# Antibody Fv variants against HI_1446

The target is the YcgL domain-containing protein HI_1446 from Pasteurellaceae.

Target sequence: MLCAIYKSKKKLGSYLYVANREDFSSVPSVLLEHFGKPELVMMFNLLGRKALHNVDCNEVLETIKRQGFYLQIAKQDDGLFNSLSEIK

Starting Fv, numbered sequentially along each chain: VH: QVQLVQSGAEVKKPGSSVKVSCKASGYTSEIYSISWVRQAPGQGLEYLGIILPLLDDVNYNEKFKGRVTITADKSTSTAYMELSSLRSEDTAVYYCARTDVKMGRKGTESEVWGQGTMVTVSS VL: DVVMTQSPLSLPVTLGQPASISCRSSQSALYDPGRTMLYWFQQRPGQSPRRLIYEVSNRDSGVPDRFSGSGSGTDFTLKISRVEAEDVGVYYCMQATKSPQTFGQGTKLEIK

The two are predicted to dock like this:
């Protein structure tokens, strides 16, 4: 299952995962307001062999199936996810 | 279903501070926000800031940055707004508003407002 | 800041007649993609504000279907198909696409 991963410029270190690119219809407005304009980082295969940093891919998959999105908040340095998001 | 009760009216001198509380009862959701809005007598609405307690995320209106502090105590379901260095033009009714989001596809939002807290700043 | 300009500022209406309130934003309220963070509020005399419409056209729970919102980009409209006595009050639009959230100056609806 592919998902689209978006970063937040407004809230550095936050990432938003949706099932379909450019489809934010399932994301609550309260979250979008705080997240800011989503910027696409990558498409990612949740059922593939590659791992995401600090994220359980099975948890992401089940959360997207249940509610249509997954919100990741990281308390690490702001640059870490940018470098990792470029790794497949 | 959610009800917000704010702290009582306050009369303050210029240069002092005020802290208004906003307690939620009845409904609990995983994702919610608390906004603070004020209304000077006979005037329109002015946004102060918003807190998303689950994410420890606060955004302020830049006009008030440095004078306004918005916090929340998740254990008591109470949000606070503190305004410092009060001036006579800060005389207004201060409202809290809570937006709750139920988790699920096309999540449903509800928004409830507190009764307002009159803050009068006079010398 | 995004400036929200309402028209008219005073709106006398005969009971049972339609009412229309215009709201124009100084910048697009479009939130990328396909979402527009434009809201309408009602404040009855002596009461706290109440949200009527979220994201341009969606009615909040308990809001009568005589209220409808429309618009896009910078131009938005709140309509009341048949004004009732309980509709007296001040109506505000608000944008949340750009920080800070900003309100229009208000439209006072009165029964003439």
């Amino acid at each position: 299952m592919l998902c689209a991963i978006y970063k937040s410029k407004k809230k550095l270190g936050s990432y938003l995962y949706v099932a379909n690119r450019e489809d934010f219809s399932s994301v609550p407005s309260v979250l979008l307001e705080h997240f800011g304009k989503p910027e696409l980082v990558m498409m990612f295969n949740l059922l593939g062999r590659k791992a995401l940093h600090n994220v359980d891919c099975n948890e992401v998959l089940e959360t997207i199936k249940r509610q249509g999105f997954y919100l990741q908040i990281a308390k690490q340095d702001d640059g870490l996810f940018n470098s990792l998001s470029e790794i497949k | 279903q959610v009800q917000l009760v704010q702290s009582g009216a306050e009369v303050k001198k210029p240069g002092s501070s005020v802290k208004v509380s906003c307690k939620a009862s009845g409904y609990t959701s995983e994702i919610y926000s608390i906004s603070w809005v004020r209304q000077a007598p006979g005037q329109g609405l002015e946004y102060l800031g918003i807190i998303l307690p689950l994410l420890d995320d606060v955004n302020y209106n830049e006009k008030f940055k440095g004078r306004v502090t918005i916090t929340a105590d998740k254990s008591t379901s109470t949000a606070y707004m503190e305004l410092s260095s009060l001036r006579s033009e800060d005389t207004a009714v201060y409202y809290c508003a809570r937006t709750d989001v139920k988790m699920g596809r096309k999540g449903t939002e509800s928004e409830v407002w507190g009764q307002g807290t009159m803050v009068t700043v006079s010398s | 800041d995004v400036v929200m300009t309402q028209s008219p500022l005073s709106l006398p209406v005969t009971l049972g007649q339609p009412a229309s309130i215009s709201c124009r934003s100084s910048q697009s309220a479009l939130y990328d993609p396909g979402r527009t963070m434009l809201y309408w509020f009602q404040q009855r005399p002596g009461q706290s504000p109440r949200r009527l419409i979220y994201e341009v056209s969606n009615r909040d729970s308990g809001v009568p279907d005589r209220f409808s919102g429309s618009g896009s980009g910078t131009d938005f409209t709140l309509k009341i198909s048949r004004v009732e006595a309980e509709d007296v009050g001040v109506y505000y639009c608000m944008q949340a696409t750009k920080s800070p959230q900003t309100f229009g100056q208000g439209t006072k609806l009165e029964i003439k």

All structures and outcomes here are model predictions, not experimental results.

## Design 1: VH Ile31Val, VH Glu109Asp, VL Arg35Lys

The template, meaning the best design so far, is the starting Fv. These conservative edits shorten side chains in CDR-H1, CDR-H3 and CDR-L1, whose contacts are unknown because the template cannot be placed reliably on the target. The variant's predicted grip loosens, and it is dropped.

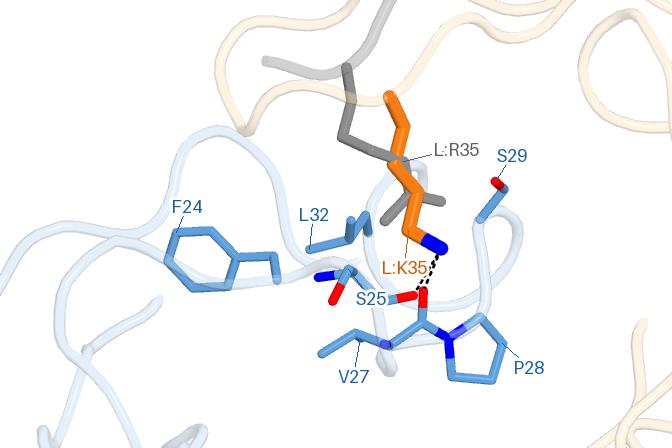
VL Arg35Lys, with the old side chain gray, the new one orange, and target residues including Phe24, Val27 and Leu32 blue. The close-ups each come from a single predicted structure, whose polar contacts are dashed; the text goes by what most predictions agree on, which may be fewer bonds.

## Design 2: VH Glu109Ala, VL Pro33Ala

Alanines replace a charge in CDR-H3 and a rigid proline in CDR-L1. Predicted affinity is about the same, so the template stays.

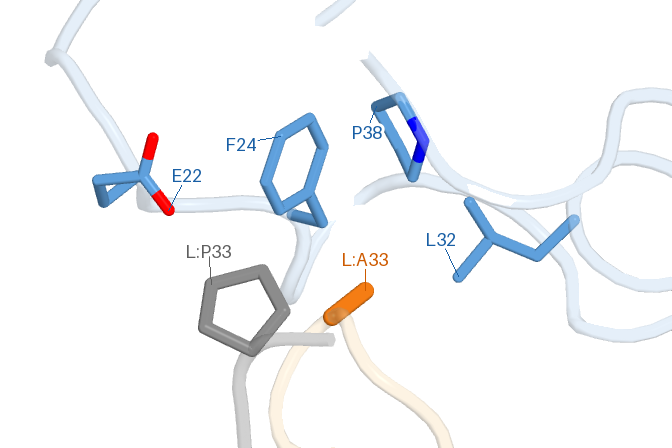
VL Pro33Ala with target Glu22, Phe24, Leu32 and Pro38.

## Design 3: VL Tyr31Trp, VL Gln101Val

CDR-L1 takes a larger ring, and CDR-L3 trades an amide for a hydrophobic branch. Relative to the template, the modelled association hardly changes, and neither edit is kept.

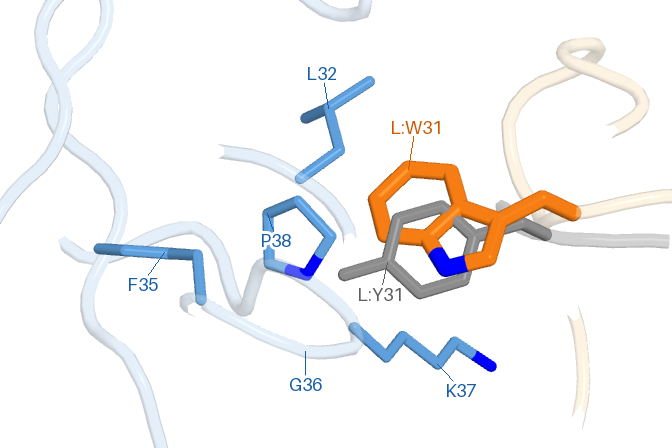
VL Tyr31Trp with target Leu32 and Phe35 through Pro38.

## Design 4: VH Leu52Val, VH Gly104Leu, VH Glu109Asp

A CDR-H2 side chain shrinks, while CDR-H3 loses a flexible glycine and shortens an acid. The computed grip loosens, with no dependable structure to explain why.

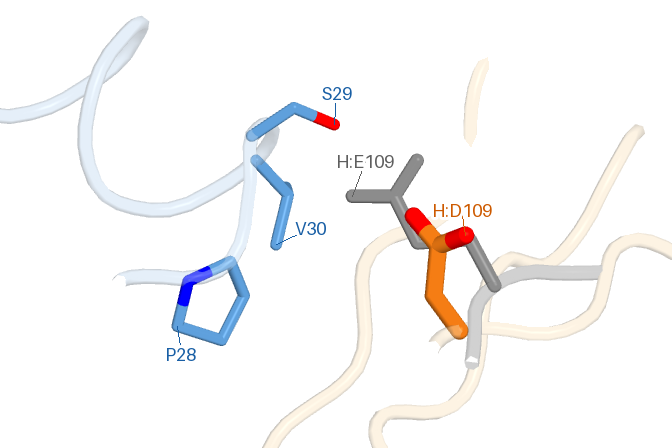
VH Glu109Asp with target Pro28, Ser29 and Val30.

## Design 5: VH Ile31Val, VH Leu55His, VH Thr99Ser

CDR-H1 and CDR-H3 each lose a methyl group, and CDR-H2 gains a polar ring. Together the edits decrease predicted affinity.

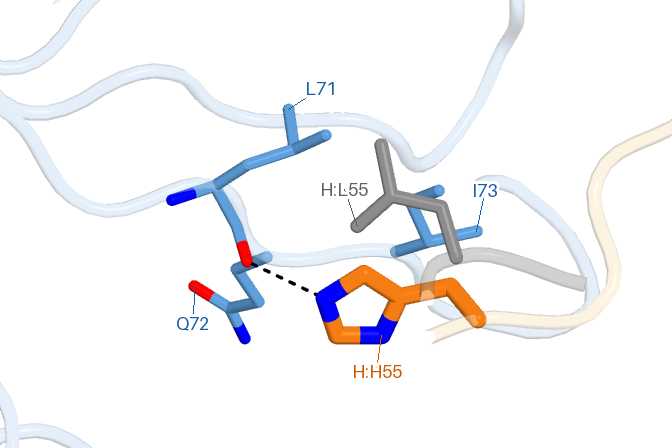
VH Leu55His with target Leu71, Gln72 and Ile73, the old binder overlaid on the new pose.

## Design 6: VH Ser33Thr, VL Tyr31Glu

CDR-H1 gains a methyl group, and an acid replaces a CDR-L1 aromatic. The modelled association weakens.

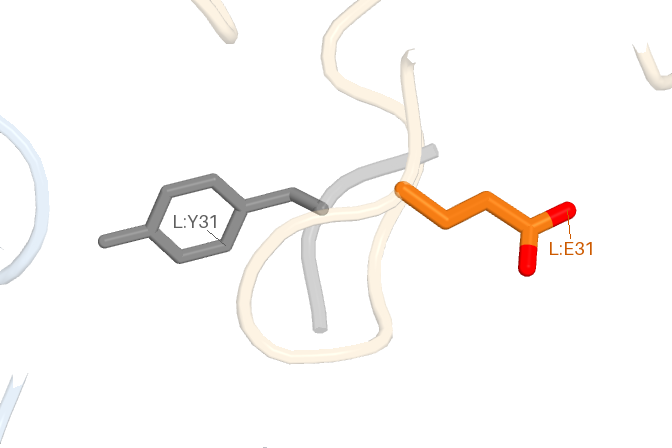
VL Tyr31Glu, the old binder overlaid on the new pose, with no target residue near enough to draw.

## Design 7: VH Ile50Leu, VH Arg105Gln

A CDR-H2 side chain changes its branching, and CDR-H3 loses a positive charge. The predicted grip neither tightens nor loosens appreciably, so the template stays.

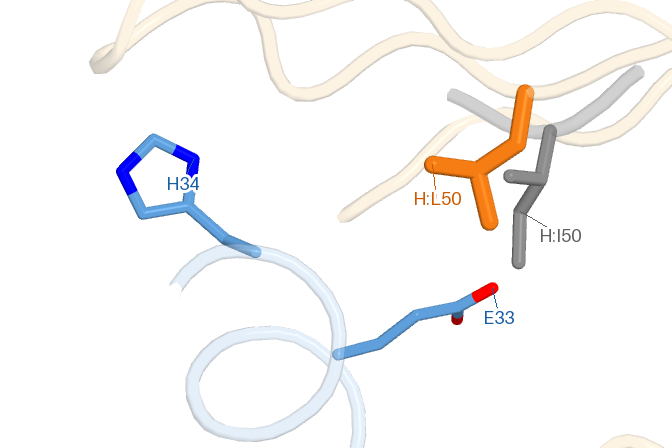
VH Ile50Leu with target Glu33 and His34.

## Design 8: VH Leu55Ile, VL Asp32Trp

A CDR-H2 leucine becomes its isomer, and a CDR-L1 acid becomes a bulky aromatic. Computed affinity is essentially unaltered, and neither edit is kept.

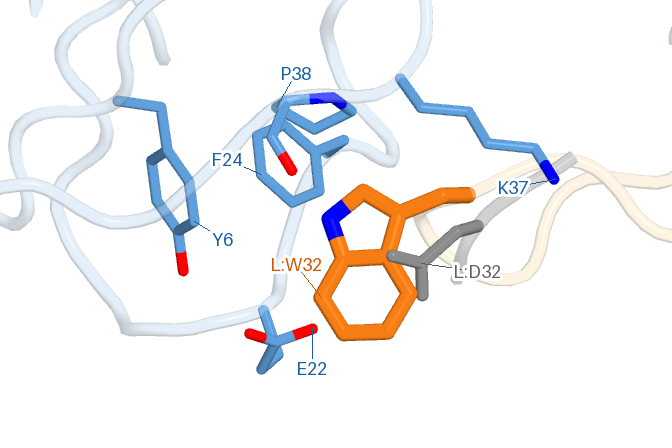
VL Asp32Trp with target Tyr6, Phe24, Lys37 and Pro38.

## Design 9: VH Leu52Glu, VL Arg35Leu

CDR-H2 gains a negative charge, and CDR-L1 loses a positive one. The predicted association weakens. As with the preceding variants, the pose is too uncertain to interpret.

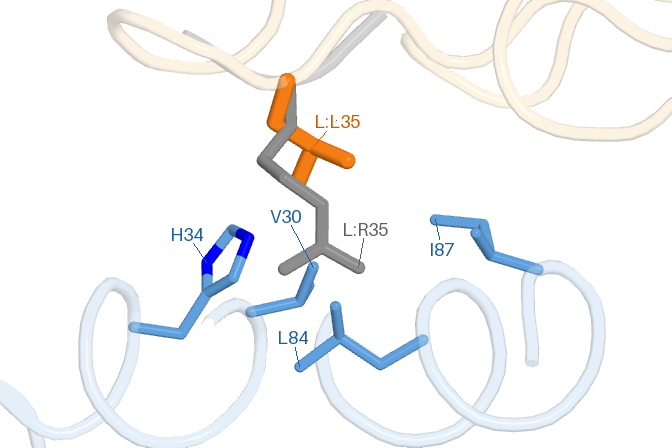
VL Arg35Leu with target Val30, His34, Leu84 and Ile87, the old binder overlaid on the new pose.

## Design 10: VH Asn59Gln, VH Gly107Tyr

A CDR-H2 amide lengthens, and a CDR-H3 glycine becomes aromatic. The predicted grip tightens greatly, and this design becomes the template.

The Fv now adopts a well-defined pose. VH Gln59 hydrogen-bonds to the backbone of target Glu33 and rests against target His34, while VH Tyr107 lies across target Ser26, Val27 and Pro28. Longer reach, more buried surface and a stiffer loop may all help, but the edits cannot be credited separately.

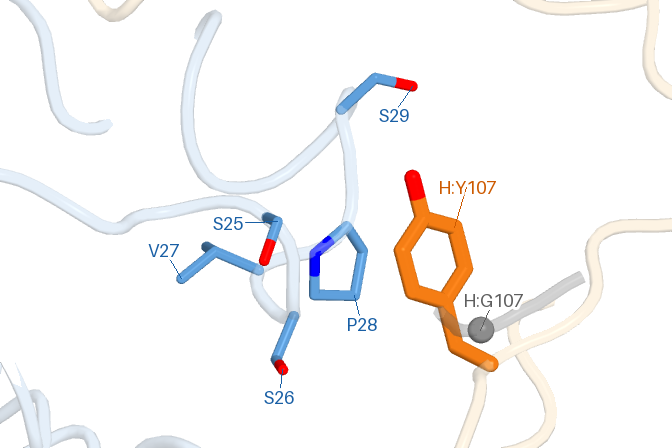
VH Gly107Tyr with target Ser25 through Ser29.

## Design 11: VL Arg35His, VL Gln101Arg

In CDR-L1, VL Arg35 hydrogen-bonds to the backbone of target Phe24 and Val27 and touches target Leu32. In CDR-L3, VL Gln101 has no stable target partner. The edits greatly increase predicted affinity, and both are carried forward.

VL Arg101 forms a salt bridge with target Glu33. VL His35 keeps the bond to target Val27 and fits against target Phe24, Ser25, Ser29 and Leu32. Elsewhere, CDR-H3 gains hydrogen bonds to target Ser26 and Ser29. The charge pair and compact ring plausibly seat the whole Fv better.

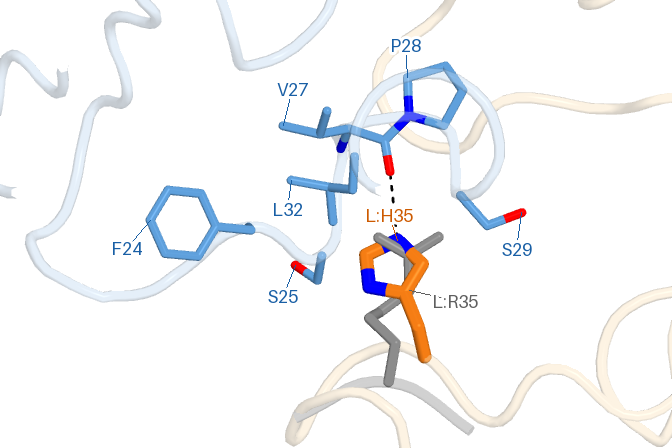
VL Arg35His with target Phe24, Ser25, Val27, Ser29 and Leu32.

## Design 12: VH Leu54Ile, VH Asp57Ser

In CDR-H2, VH Leu54 contacts target Leu71 and Ile73. VH Asp57 forms a salt bridge with target Lys10, touches target Lys11 and hydrogen-bonds to target His34. The modelled association is about the same, and the template stays.

Of these partners, VH Ile54 keeps only target Leu71, and VH Ser57 only target His34. The salt bridge seems dispensable, perhaps because water competes for those charges.

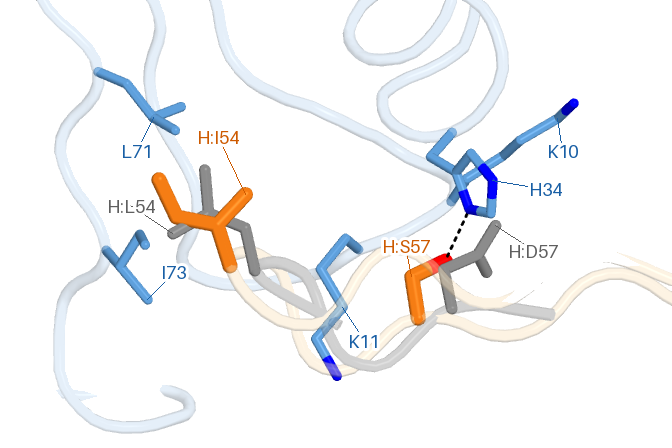
VH Asp57Ser and VH Leu54Ile with target Lys10, Lys11, His34, Leu71 and Ile73.

## Design 13: VH Ile51Tyr, VH Leu55Tyr

Within CDR-H2, VH Ile51 only grazes target His34, whereas VH Leu55 nestles against target Leu31, His34 and Phe35. The variant's predicted grip loosens.

VH Tyr51 remains peripheral. VH Tyr55 additionally reaches target Leu71 and Ile73 and hydrogen-bonds to the backbone of target Leu31, but its neighbours lose interactions with target Lys10, Lys11 and Leu71. The added bulk may displace the loop.

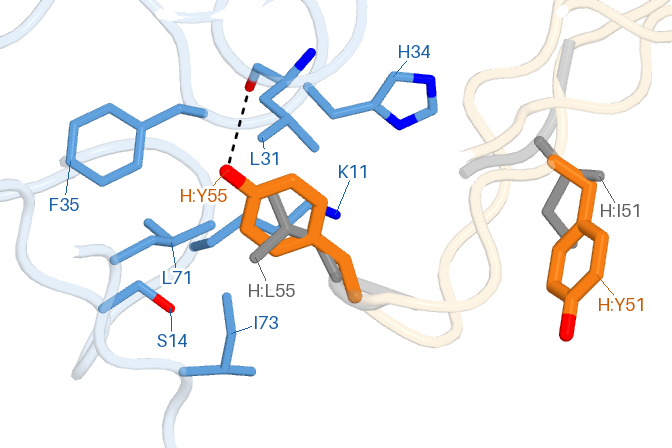
VH Leu55Tyr and VH Ile51Tyr with target Leu31, His34, Phe35, Leu71 and Ile73.

## Design 14: VH Met103Leu, VL Tyr31Phe, VL Asp32Leu

In CDR-H3, VH Met103 contacts target Pro28, Gln67 and Phe69. In CDR-L1, VL Tyr31 touches target Leu32, and VL Asp32 merely brushes target Phe24 and Leu32. The edits increase predicted affinity, and all three enter the template.

VH Leu103 keeps the same partners. VL Phe31 adds target Gly36 and Lys37, and VL Leu32 settles against target Phe24, Leu32 and Pro38. Covering this hydrophobic patch with nonpolar side chains is a likely benefit, although no edit is tested alone.

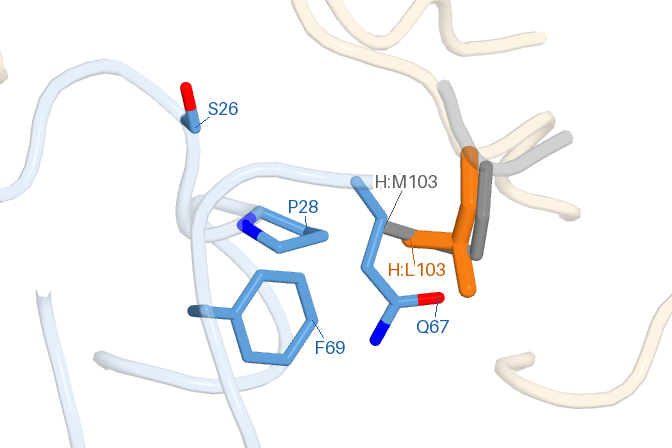
VH Met103Leu with target Ser26, Pro28, Gln67 and Phe69.

## Design 15: VH Tyr107Phe, VH Glu109Tyr, VL Met37Arg

VH Tyr107 covers target Ser26 through Pro28 and, like VH Glu109, hydrogen-bonds to target Ser29. VL Met37, in CDR-L1, touches target Ser29, Leu32 and Glu33. Relative to the template, the computed association weakens.

VH Phe107 keeps the packing but loses the hydrogen bond. VH Tyr109 and VL Arg37 both bond to target Ser29, and the arginine pairs with target Glu33 while leaving target Leu32. The missing hydroxyl, or crowding around target Ser29, may outweigh the new bonds.

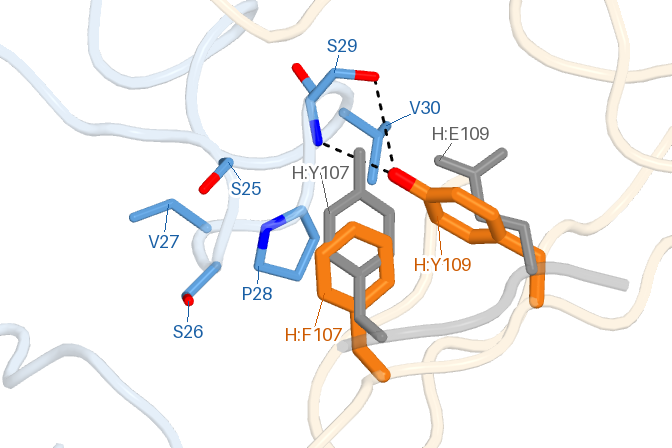
VH Tyr107Phe and VH Glu109Tyr with target Ser25 through Val30.

## Design 16: VH Ile31Asp, VH Leu55Tyr

VH Ile31 skims target Pro28, Val30, Leu31 and Phe69. VH Leu55 contacts target Lys11, Leu31, His34, Phe35 and Ile73, and its backbone hydrogen-bonds to that lysine. The predicted grip loosens.

VH Asp31 makes no lasting contact. VH Tyr55 gives up target Lys11, His34 and Phe35 and occupies target Leu71 and Ile73, which VH Leu54 loses. Again the ring may be too large, and an acid near nonpolar surface could add a cost.

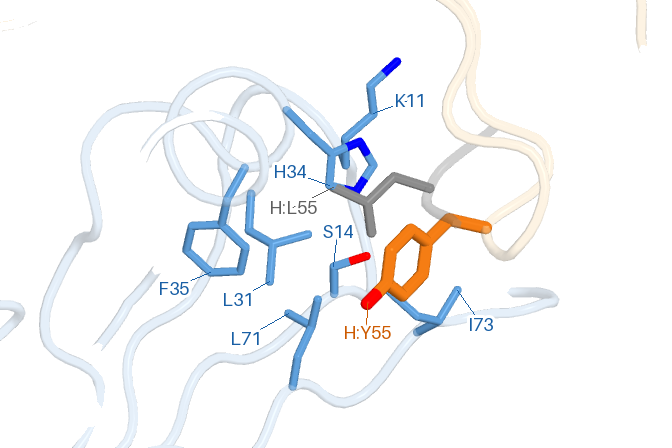
VH Leu55Tyr with target Lys11, Leu31, His34, Phe35, Leu71 and Ile73.

## Design 17: VH Asp57Arg, VH Gly104Thr, VL His35Gln

In this template, VH Asp57 pairs with target Lys11 and hydrogen-bonds to target His34. VH Gly104 grazes target Arg66 and Gln67. VL His35 bonds to the target backbone and contacts target Phe24, Ser29 and Leu32. The edits decrease predicted affinity.

VH Arg57 brings positive charge near target Lys10, and VH Thr104 remains marginal. VL Gln35 keeps the backbone bonds but packs only against target Leu32. Repulsion and lost ring packing are both plausible causes.

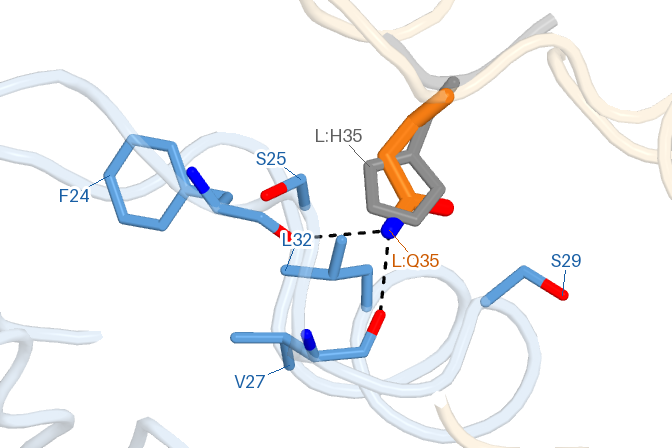
VL His35Gln with target Phe24, Val27, Ser29 and Leu32.

## Design 18: VH Gly104Ile, VL Arg101Pro

VH Gly104 lies at the fringe of target Arg66 and Gln67, and VL Arg101 pairs with target Glu33. The modelled association weakens sharply.

Neither new residue holds a target contact, and VH Arg105 loses its hydrogen bonds to target Ser26 and Lys65. Losing the salt bridge probably matters, though either edit could also distort its loop.

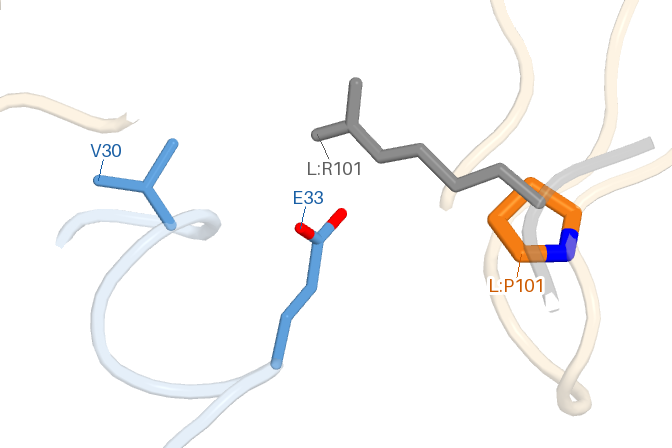
VL Arg101Pro with target Val30 and Glu33.

## The best design and what the target wants

Design 14 ranks highest, with predicted binding far better than the starting Fv. It carries VH Asn59Gln, Met103Leu and Gly107Tyr, together with VL Tyr31Phe, Asp32Leu, Arg35His and Gln101Arg.

Final sequence: VH: QVQLVQSGAEVKKPGSSVKVSCKASGYTSEIYSISWVRQAPGQGLEYLGIILPLLDDVQYNEKFKGRVTITADKSTSTAYMELSSLRSEDTAVYYCARTDVKLGRKYTESEVWGQGTMVTVSS VL: DVVMTQSPLSLPVTLGQPASISCRSSQSALFLPGHTMLYWFQQRPGQSPRRLIYEVSNRDSGVPDRFSGSGSGTDFTLKISRVEAEDVGVYYCMQATKSPRTFGQGTKLEIK

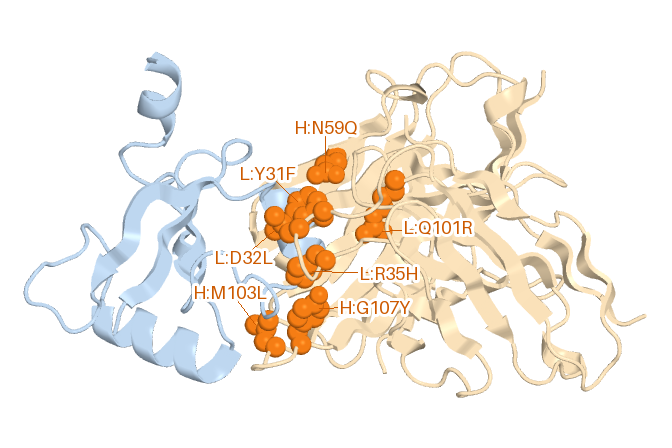
The final complex, with the target pale blue, the binder pale orange and side chains that differ from the start as orange spheres.

The predictions favor a binder that surrounds the target helix from Ser29 to Phe35 and its flanking loops. Because the edits come in groups, each positional preference is an inference.

In VL, they favor arginine at 101 opposite target Glu33, histidine at 35 for both packing and backbone hydrogen bonds, and nonpolar residues at 31 and 32 over the patch around target Leu32. In VH, they favor tyrosine at 107 along target Ser26 to Ser29, glutamine at 59 reaching the helix backbone, and medium-sized aliphatic residues at 54, 55 and 103 against hydrophobic surface.

The predictions argue against tyrosine at VH 55, positive charge at VH 57 beside the target lysines, larger residues replacing VH Gly104, extra bulk around target Ser29, and proline at VL 101.